# Nanobody contacts on a basic helical face of a DUF4242 protein

## The target and its site

The target was a DUF4242 domain-containing protein from unclassified Chloroflexota, and the sequence used may be one domain of it. Its site was a helical surface rich in arginine and lysine. All structures and binding effects described here were computed, and none was measured experimentally.

Target sequence: MPSFLAETYLARPGKARLRSAQRARGAAKKLAEHGTRIRFVRSIYVPNDEICFLVFDAISADAVEDACARAGIRFERVVEAVESPLPTSRTVPTFRHNSPVGERRRR

Starting nanobody: QVQLVESGGGLVQSGDSLRLSCTASGRDIDDWFLGWYRQAPGKRRELVADIFFPGGPFYADSVKGRFTISRDNTKDTVYLQMNSLKPEDTAVYYCNALDVVTGKEYWGKGTQVTVSS

Predicted structure:
């Protein structure tokens, strides 16, 4: 499944940050039980920008937007993201091409 | 320890209304997804409606416009108002609660709703 970031604005960290992550996880769980392919991965808070990124693995950006709506989370945008693992043995991974409108999935 | 107790099921005629109630005991449910599922004989359990404050309620397409989910935080109770009931609504209705803090999910024992023609 592709990874997505839901970019949210969160001026006051602490309980609010933890609650947002818990809500996102709960919403993703409920959607998954209803047949939507989605999983909450983690949240990443950027204090200086007051931005919380909610990371999901999902079938689509629409699924992530639905999870946020059900969790009562307002987002600025949802974008596809690609993680680049650090090589452990200098093996060169196959590069995957994701377009900004990319609907292609590889097996 | 959390227990969910449903009530309000019964036998009604097509076109009638029923109101289901589910009361949680043992803990506050302020940060919980609360919902109703149903299972007809020979079918998989399906979502009917759920609600999570501050998000809006969500409904299965088959019940939109006929059913309304609501909650009363002072009574730790979630309701399902079922209007314009049809025979295909016949099922055991289960209350469900998901604690977002722990990720634990709780189910009631169910209440039978039977809608005759």
């Amino acid at each position: 499944m592709p990874s997505f970031l839901a970019e949210t604005y969160l001026a006051r960290p602490g309980k609010a940050r933890l609650r947002s992550a818990q809500r996102a996880r709960g919403a993703a769980k409920k959607l998954a039980e209803h047949g939507t392919r989605i999983r909450f991965v983690r949240s990443i808070y950027v204090p200086n920008d007051e931005i919380c990124f909610l990371v999901f693995d999902a079938i689509s950006a629409d699924a992530v937007e639905d999870a946020c709506a059900r969790a009562g989370i307002r987002f600025e945008r949802v974008v596809e993201a690609v993680e680049s693992p650090l090589p452990t043995s200098r093996t060169v991974p196959t590069f995957r091409h994701n377009s900004p409108v990319g609907e292609r999935r590889r097996r | 320890q959390v227990q969910l107790v449903e009530s309000g099921g019964g036998l009604v005629q097509s076109g009638d209304s029923l109101r289901l109630s589910c009361t949680a005991s043992g803990r506050d449910i302020d940060d919980w997804f609360l919902g109703w599922y149903r299972q007809a004989p020979g079918k998989r359990r399906e979502l009917v409606a759920d609600i999570f404050f501050p998000g809006g309620p969500f409904y299965a397409d088959s019940v939109k416009g006929r059913f309304t989910i609501s909650r009363d935080n002072t009574k730790d109770t979630v309701y399902l108002q079922m209007n314009s009931l049809k025979p295909e609504d016949t099922a055991v209705y289960y209350c469900n609660a998901l604690d977002v803090v722990t990720g634990k999910e709780y189910w009631g024992k169910g209440t039978q709703v039977t809608v005759s023609s």

The site ran from target R19 to H34 and included R70. The small target residues G26 and A27 left room for nonpolar packing, flanked by the positive charges of R23, R25, K29 and K30. Each trial changed the current lead, initially the starting nanobody, and was compared with it. Residues below belong to the binder unless marked as the target's.

## The edge near target R70

Trial 1 introduced D31N/G55Q. D31 in CDR1 had grazed target R19, and G55 in CDR2 had lain lightly against target A69, R70 and G72. The variant was far inferior by the score and could not be placed confidently on the target. Losing a negative charge or crowding the glycine's position may have been responsible.

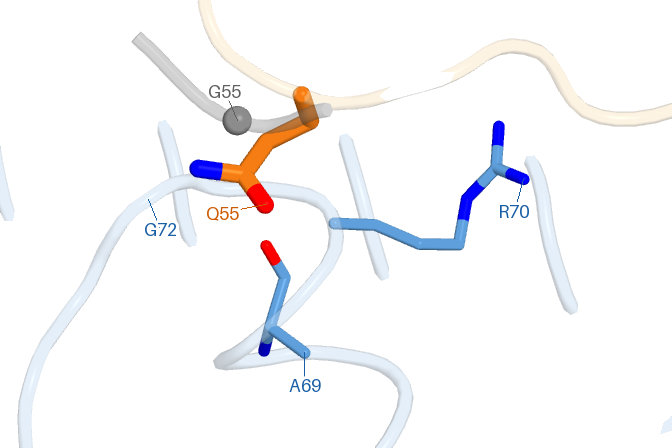
G55Q is shown near target A69, R70 and G72, with the old residue in gray, the new one in orange and target residues in blue. Throughout, dashed lines are the polar contacts of just the one model drawn; the description keeps to bonds found in a majority of the models.

Trial 2, G55H/F58D, changed the same glycine along with F58, which had rested on target R70. Predicted affinity was much lower, and no reliable binding mode emerged. Both trials put a large side chain at position 55, suggesting limited room, although neither isolated that change.

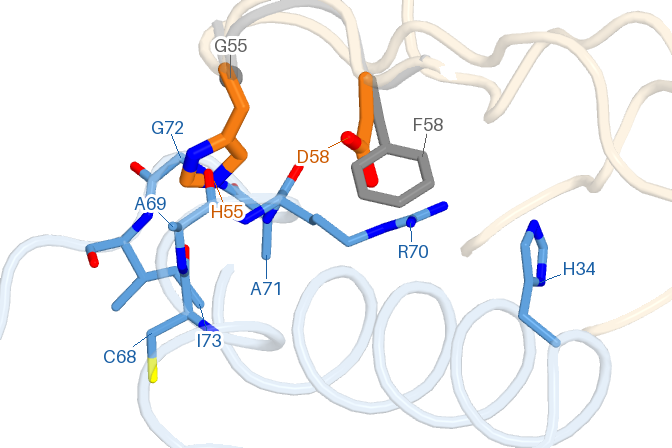
G55H/F58D is overlaid on the earlier pose, near target H34 and C68 to I73.

## CDR3 along the basic helix

Trial 3 shortened two CDR3 side chains with V101A/E105D. V101 had contacted target Q22 and made a backbone hydrogen bond to target R25, while E105 had formed a salt bridge with target K30. The pair was predicted to be beneficial and entered the current lead. A101 kept the backbone bond, and D105 paired with both target K29 and K30, though it remained near the like-charged target E33. The added salt bridge plausibly outweighed the lost valine packing.

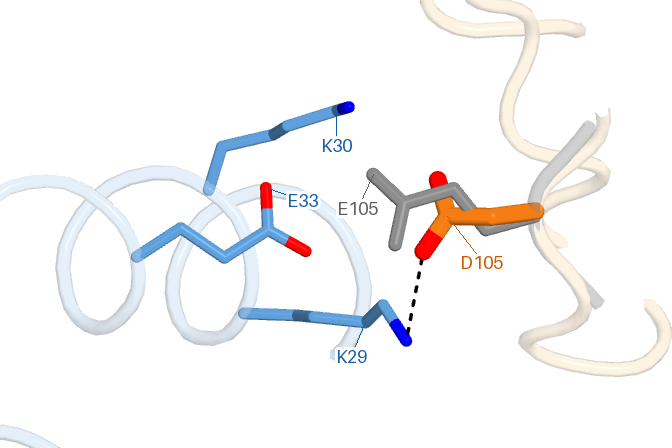
E105D is shown with target K29, K30 and E33.

In trial 4, T102E/D105R replaced that aspartate and a threonine that had skimmed target R25. It was predicted to be severely damaging, leaving no dependable pose. Arginine at 105 would face two target lysines, so repulsion was a likely cause, although T102E may have contributed.

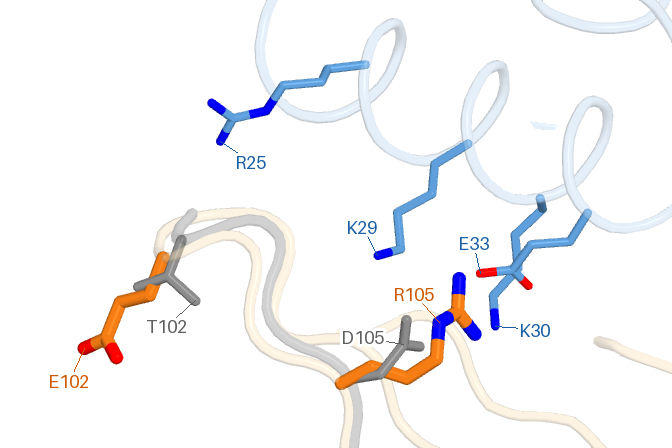
T102E/D105R is superimposed on the earlier pose beside target R25, K29, K30 and E33.

Trial 5, A101D/T102M, changed the same threonine and the alanine bonded to target R25. Predicted affinity was lower. Both new residues made only glancing contact, the backbone bond at 101 disappeared, and F33 lost its packing against target R70. A negative charge near target R25 apparently did not compensate for the lost hydrogen bond.

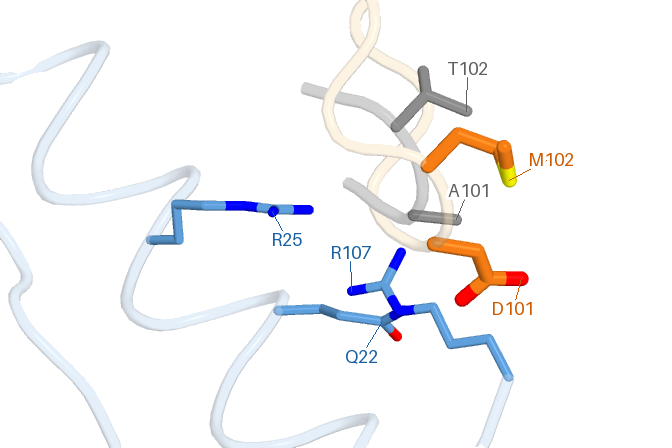
A101D/T102M is shown with target Q22, R25 and R107.

## The nonpolar centre

Trial 6 combined F52M/V100I. F52 had lain against target R23 and A71, while V100 had touched target Q22 and made a backbone bond to target R25. The changes were predicted to be neutral and were not retained. These contacts all survived, and I100 and P54 also reached target R23, suggesting that similar nonpolar side chains could do the same work.

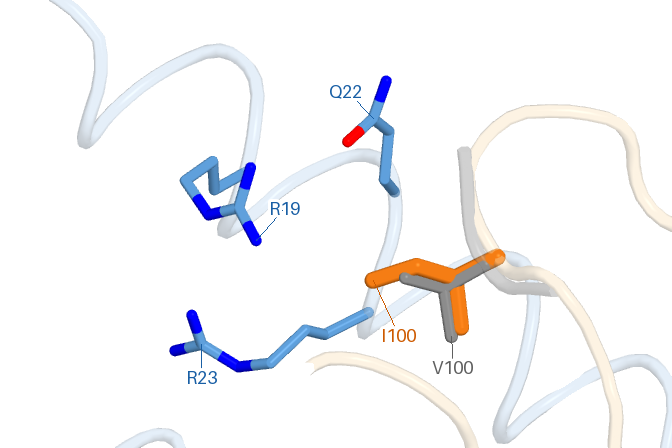
V100I is shown with target R19, Q22 and R23.

Trial 7, F52M/G55S, repeated the methionine and put serine in place of the glycine beside target A69, R70 and G72. Predicted affinity was essentially unchanged, so the current lead stood. M52 preserved the ring's contacts, and S55 only brushed target A69. Gains by F53 and G56 along target R70 to G72 may have offset the loss of L98 packing against target G26 and K29.

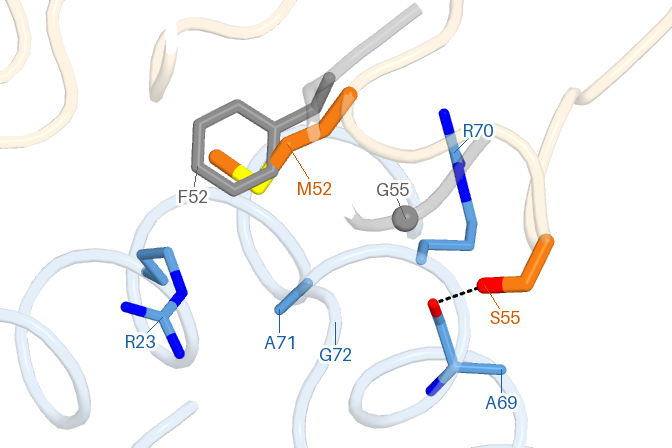
F52M/G55S is shown with target R23 and A69 to G72.

Trial 8 introduced F33L/L98D. F33 had covered target G26, A27, K30 and R70, and L98 had met target G26, K29 and K30. The pair was predicted to destabilize the complex. L33 kept only target K30, and although D98 formed a salt bridge with that lysine, Y37 and N96 lost their hydrogen bonds to it. The new charge pair seemed a poor exchange for close packing and established polar contacts.

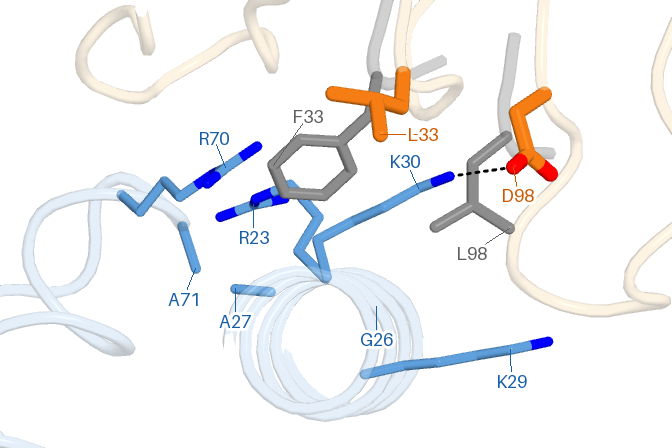
F33L/L98D is shown with target residues including G26, A27, K29, K30 and R70.

Trial 9, L98V/V100W, shortened the same leucine and enlarged the valine beside target Q22 and R25. It was predicted to be strongly deleterious, and the binder's placement became uncertain. Isoleucine had been accommodated at 100, but tryptophan may have been too bulky, or valine at 98 too short to reach the helix.

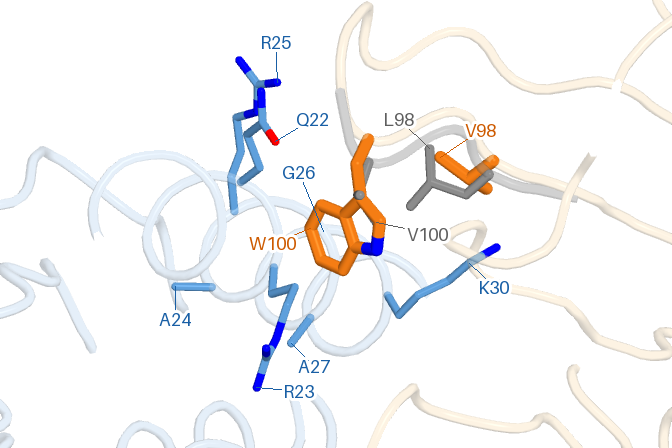
L98V/V100W is laid onto the earlier pose beside target Q22 to A27 and K30.

## CDR2 between target R23 and H34

Trial 10 removed two prolines with P54E/P57T. P54 had rested against target G72, whereas P57 had no persistent contact. The variant was superior by the score and became the current lead. E54 only grazed target R23 and G72, and T57 had no steady partner, so direct contacts did not explain the gain. Elsewhere, D31 moved its salt bridge from target R19 to R23, F53 met target R23, and F52 shifted onto target R70. Because proline restricts the backbone, its removal may have let the loop settle differently.

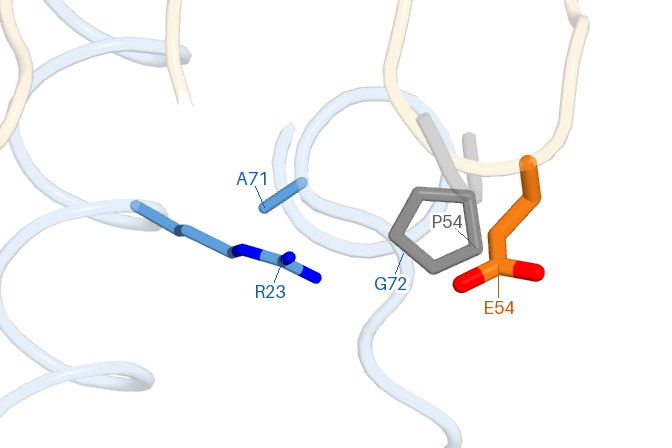
P54E is shown with target R23, A71 and G72.

Trial 11 made D50Y/F58I. By then, D50 was hydrogen-bonded to target H34, and F58 hardly reached target R70. The changes were predicted to be advantageous and were carried forward. Y50 lay against target K30, while I58 fitted against target L31, H34 and R70. F52 gained target A27 and K30, F33 exchanged target K30 and R70 for R23, and the D31 salt bridge was lost. Broader nonpolar packing probably helped, since lysine and arginine offer hydrocarbon stems as well as charges.

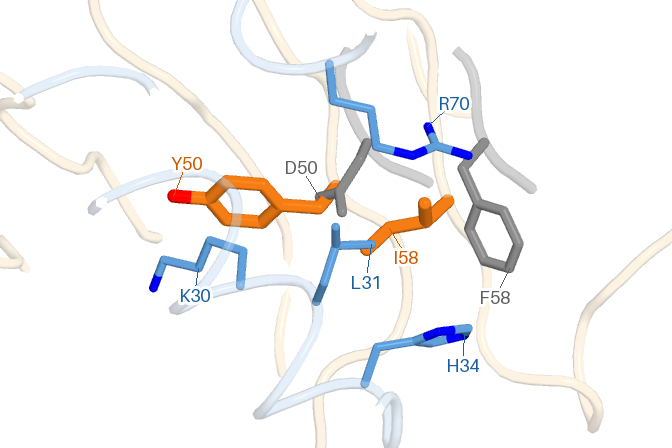
D50Y/F58I is shown with target K30, L31, H34 and R70.

## The surroundings of target R23 and K30

In trial 12, V100I/K104E changed the valine bonded to target R25 and a lysine with no steady contact. It was predicted to be tolerated without benefit and was not kept. I100 retained the backbone bond and reached target R23. E104 found no partner, which may explain why the charge reversal brought no evident gain.

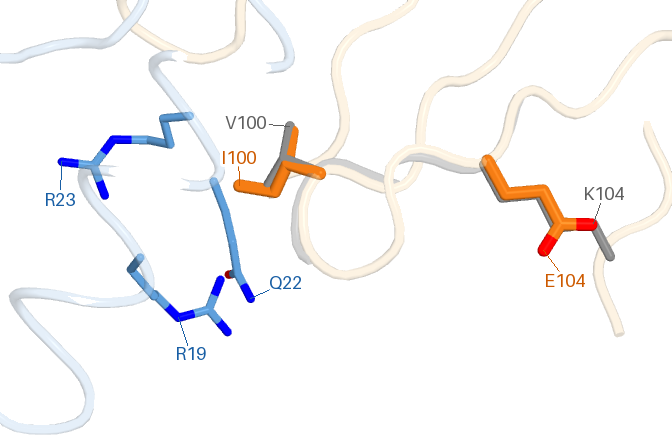
V100I/K104E is shown with target R19, Q22 and R23.

Trial 13, F52L/F53V, removed two rings. F52 had contacted target A27, K30 and R70, while F53 no longer had a lasting partner. The variant was level by the score, leaving the current lead in place. L52 met target A27, R70 and A71, and V53 met target R23, again suggesting that position 52 did not need to be aromatic.

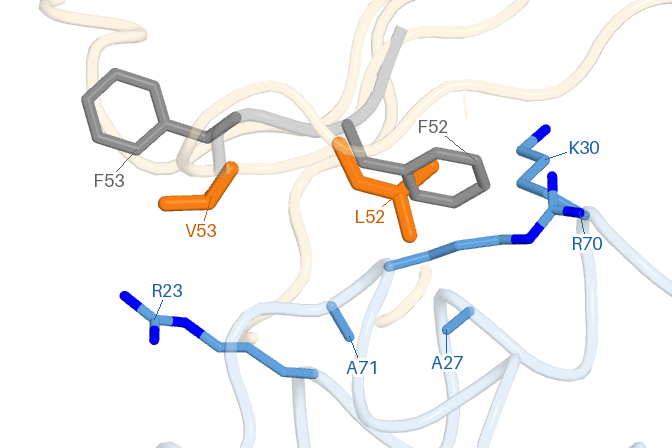
F52L/F53V is shown with target R23, A27, K30, R70 and A71.

Trial 14, F33V/F52Y, added a hydroxyl to F52 and shrank F33, which had spanned target R23, G26 and A27. Predicted affinity was far lower. Y52 kept the phenylalanine's contacts, but V33 touched only target K30, and hydrogen bonds from Y37 to target K30 and from Y59 to target H34 disappeared. As in trial 8, losing the ring at 33 was a plausible cause, though the hydroxyl could not be excluded.

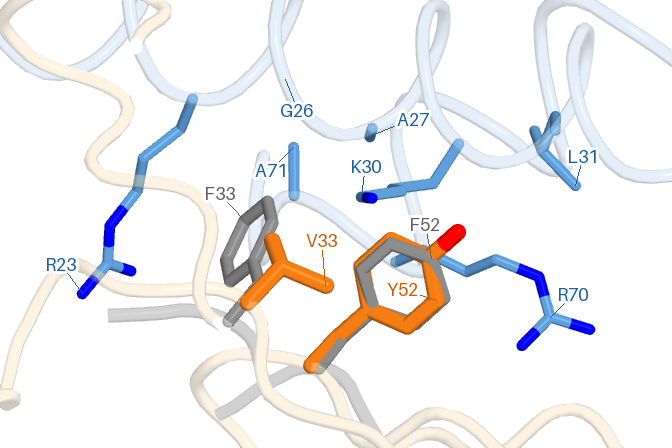
F33V/F52Y is shown with target residues including R23, G26, A27, K30 and R70.

Trial 15, I29V/F53V, trimmed two residues that lacked steady target contacts. It was predicted to be neutral and was set aside. V29 remained uninvolved and V53 brushed target R23, consistent with peripheral roles. A new salt bridge from E54 to target R23 brought no apparent net benefit.

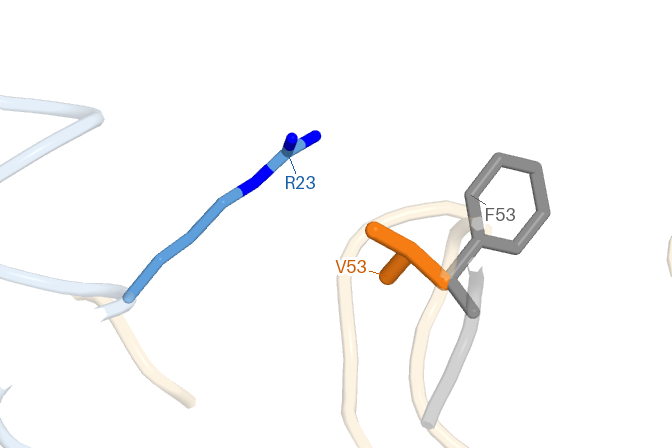
F53V is shown beside target R23.

Trial 16 introduced N96R/G103Q. N96 had hydrogen-bonded to target K30, and G103 had made a backbone bond to target K29. The pair was predicted to destabilize the complex greatly, and no credible pose was obtained. Arginine may have repelled the lysines, or glutamine may have disturbed a backbone shape that glycine allowed.

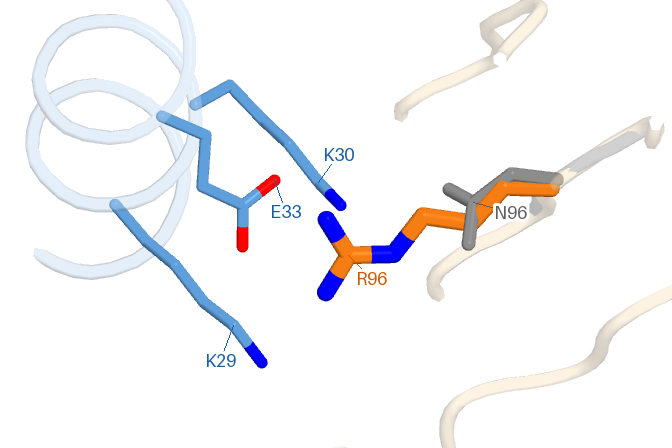
N96R is overlaid on the earlier pose near target K29, K30 and E33.

## The whole interface

The best design came from trial 11 and carried D50Y/P54E/P57T/F58I/V101A/E105D. It was far superior to the start by the score, and its interface was predicted with moderate confidence.

Final nanobody: QVQLVESGGGLVQSGDSLRLSCTASGRDIDDWFLGWYRQAPGKRRELVAYIFFEGGTIYADSVKGRFTISRDNTKDTVYLQMNSLKPEDTAVYYCNALDVATGKDYWGKGTQVTVSS

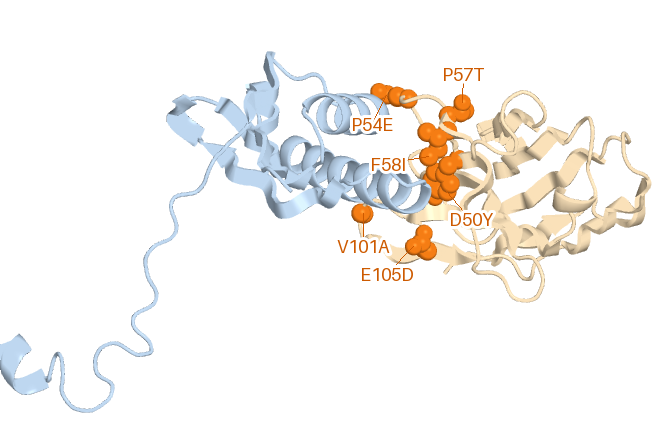
The final complex is shown with the target in pale blue, the binder in pale orange and the side chains that differ from the start as orange spheres.

Because changes came in pairs, preferences at single positions remained inferences. The predictions favored a nonpolar centre, with phenylalanine at 33 over target G26 and A27, leucine at 98 and tyrosine at 50 against target K30, and isoleucine at 58 beside target L31, H34 and R70. Position 52 accepted phenylalanine, methionine or leucine, and CDR2 fared better without its two prolines.

Around that centre, the predictions favored aspartate at 105 facing target K29 and K30, hydrogen bonds from Y37 and N96 to target K30, and compact residues at 100, 101 and 103 that preserved backbone bonds to the helix. They disfavored variants with arginine at 96 or 105, smaller side chains at 33 or 98, aspartate at 58 or 101, or much added bulk at 55, 100 or 103.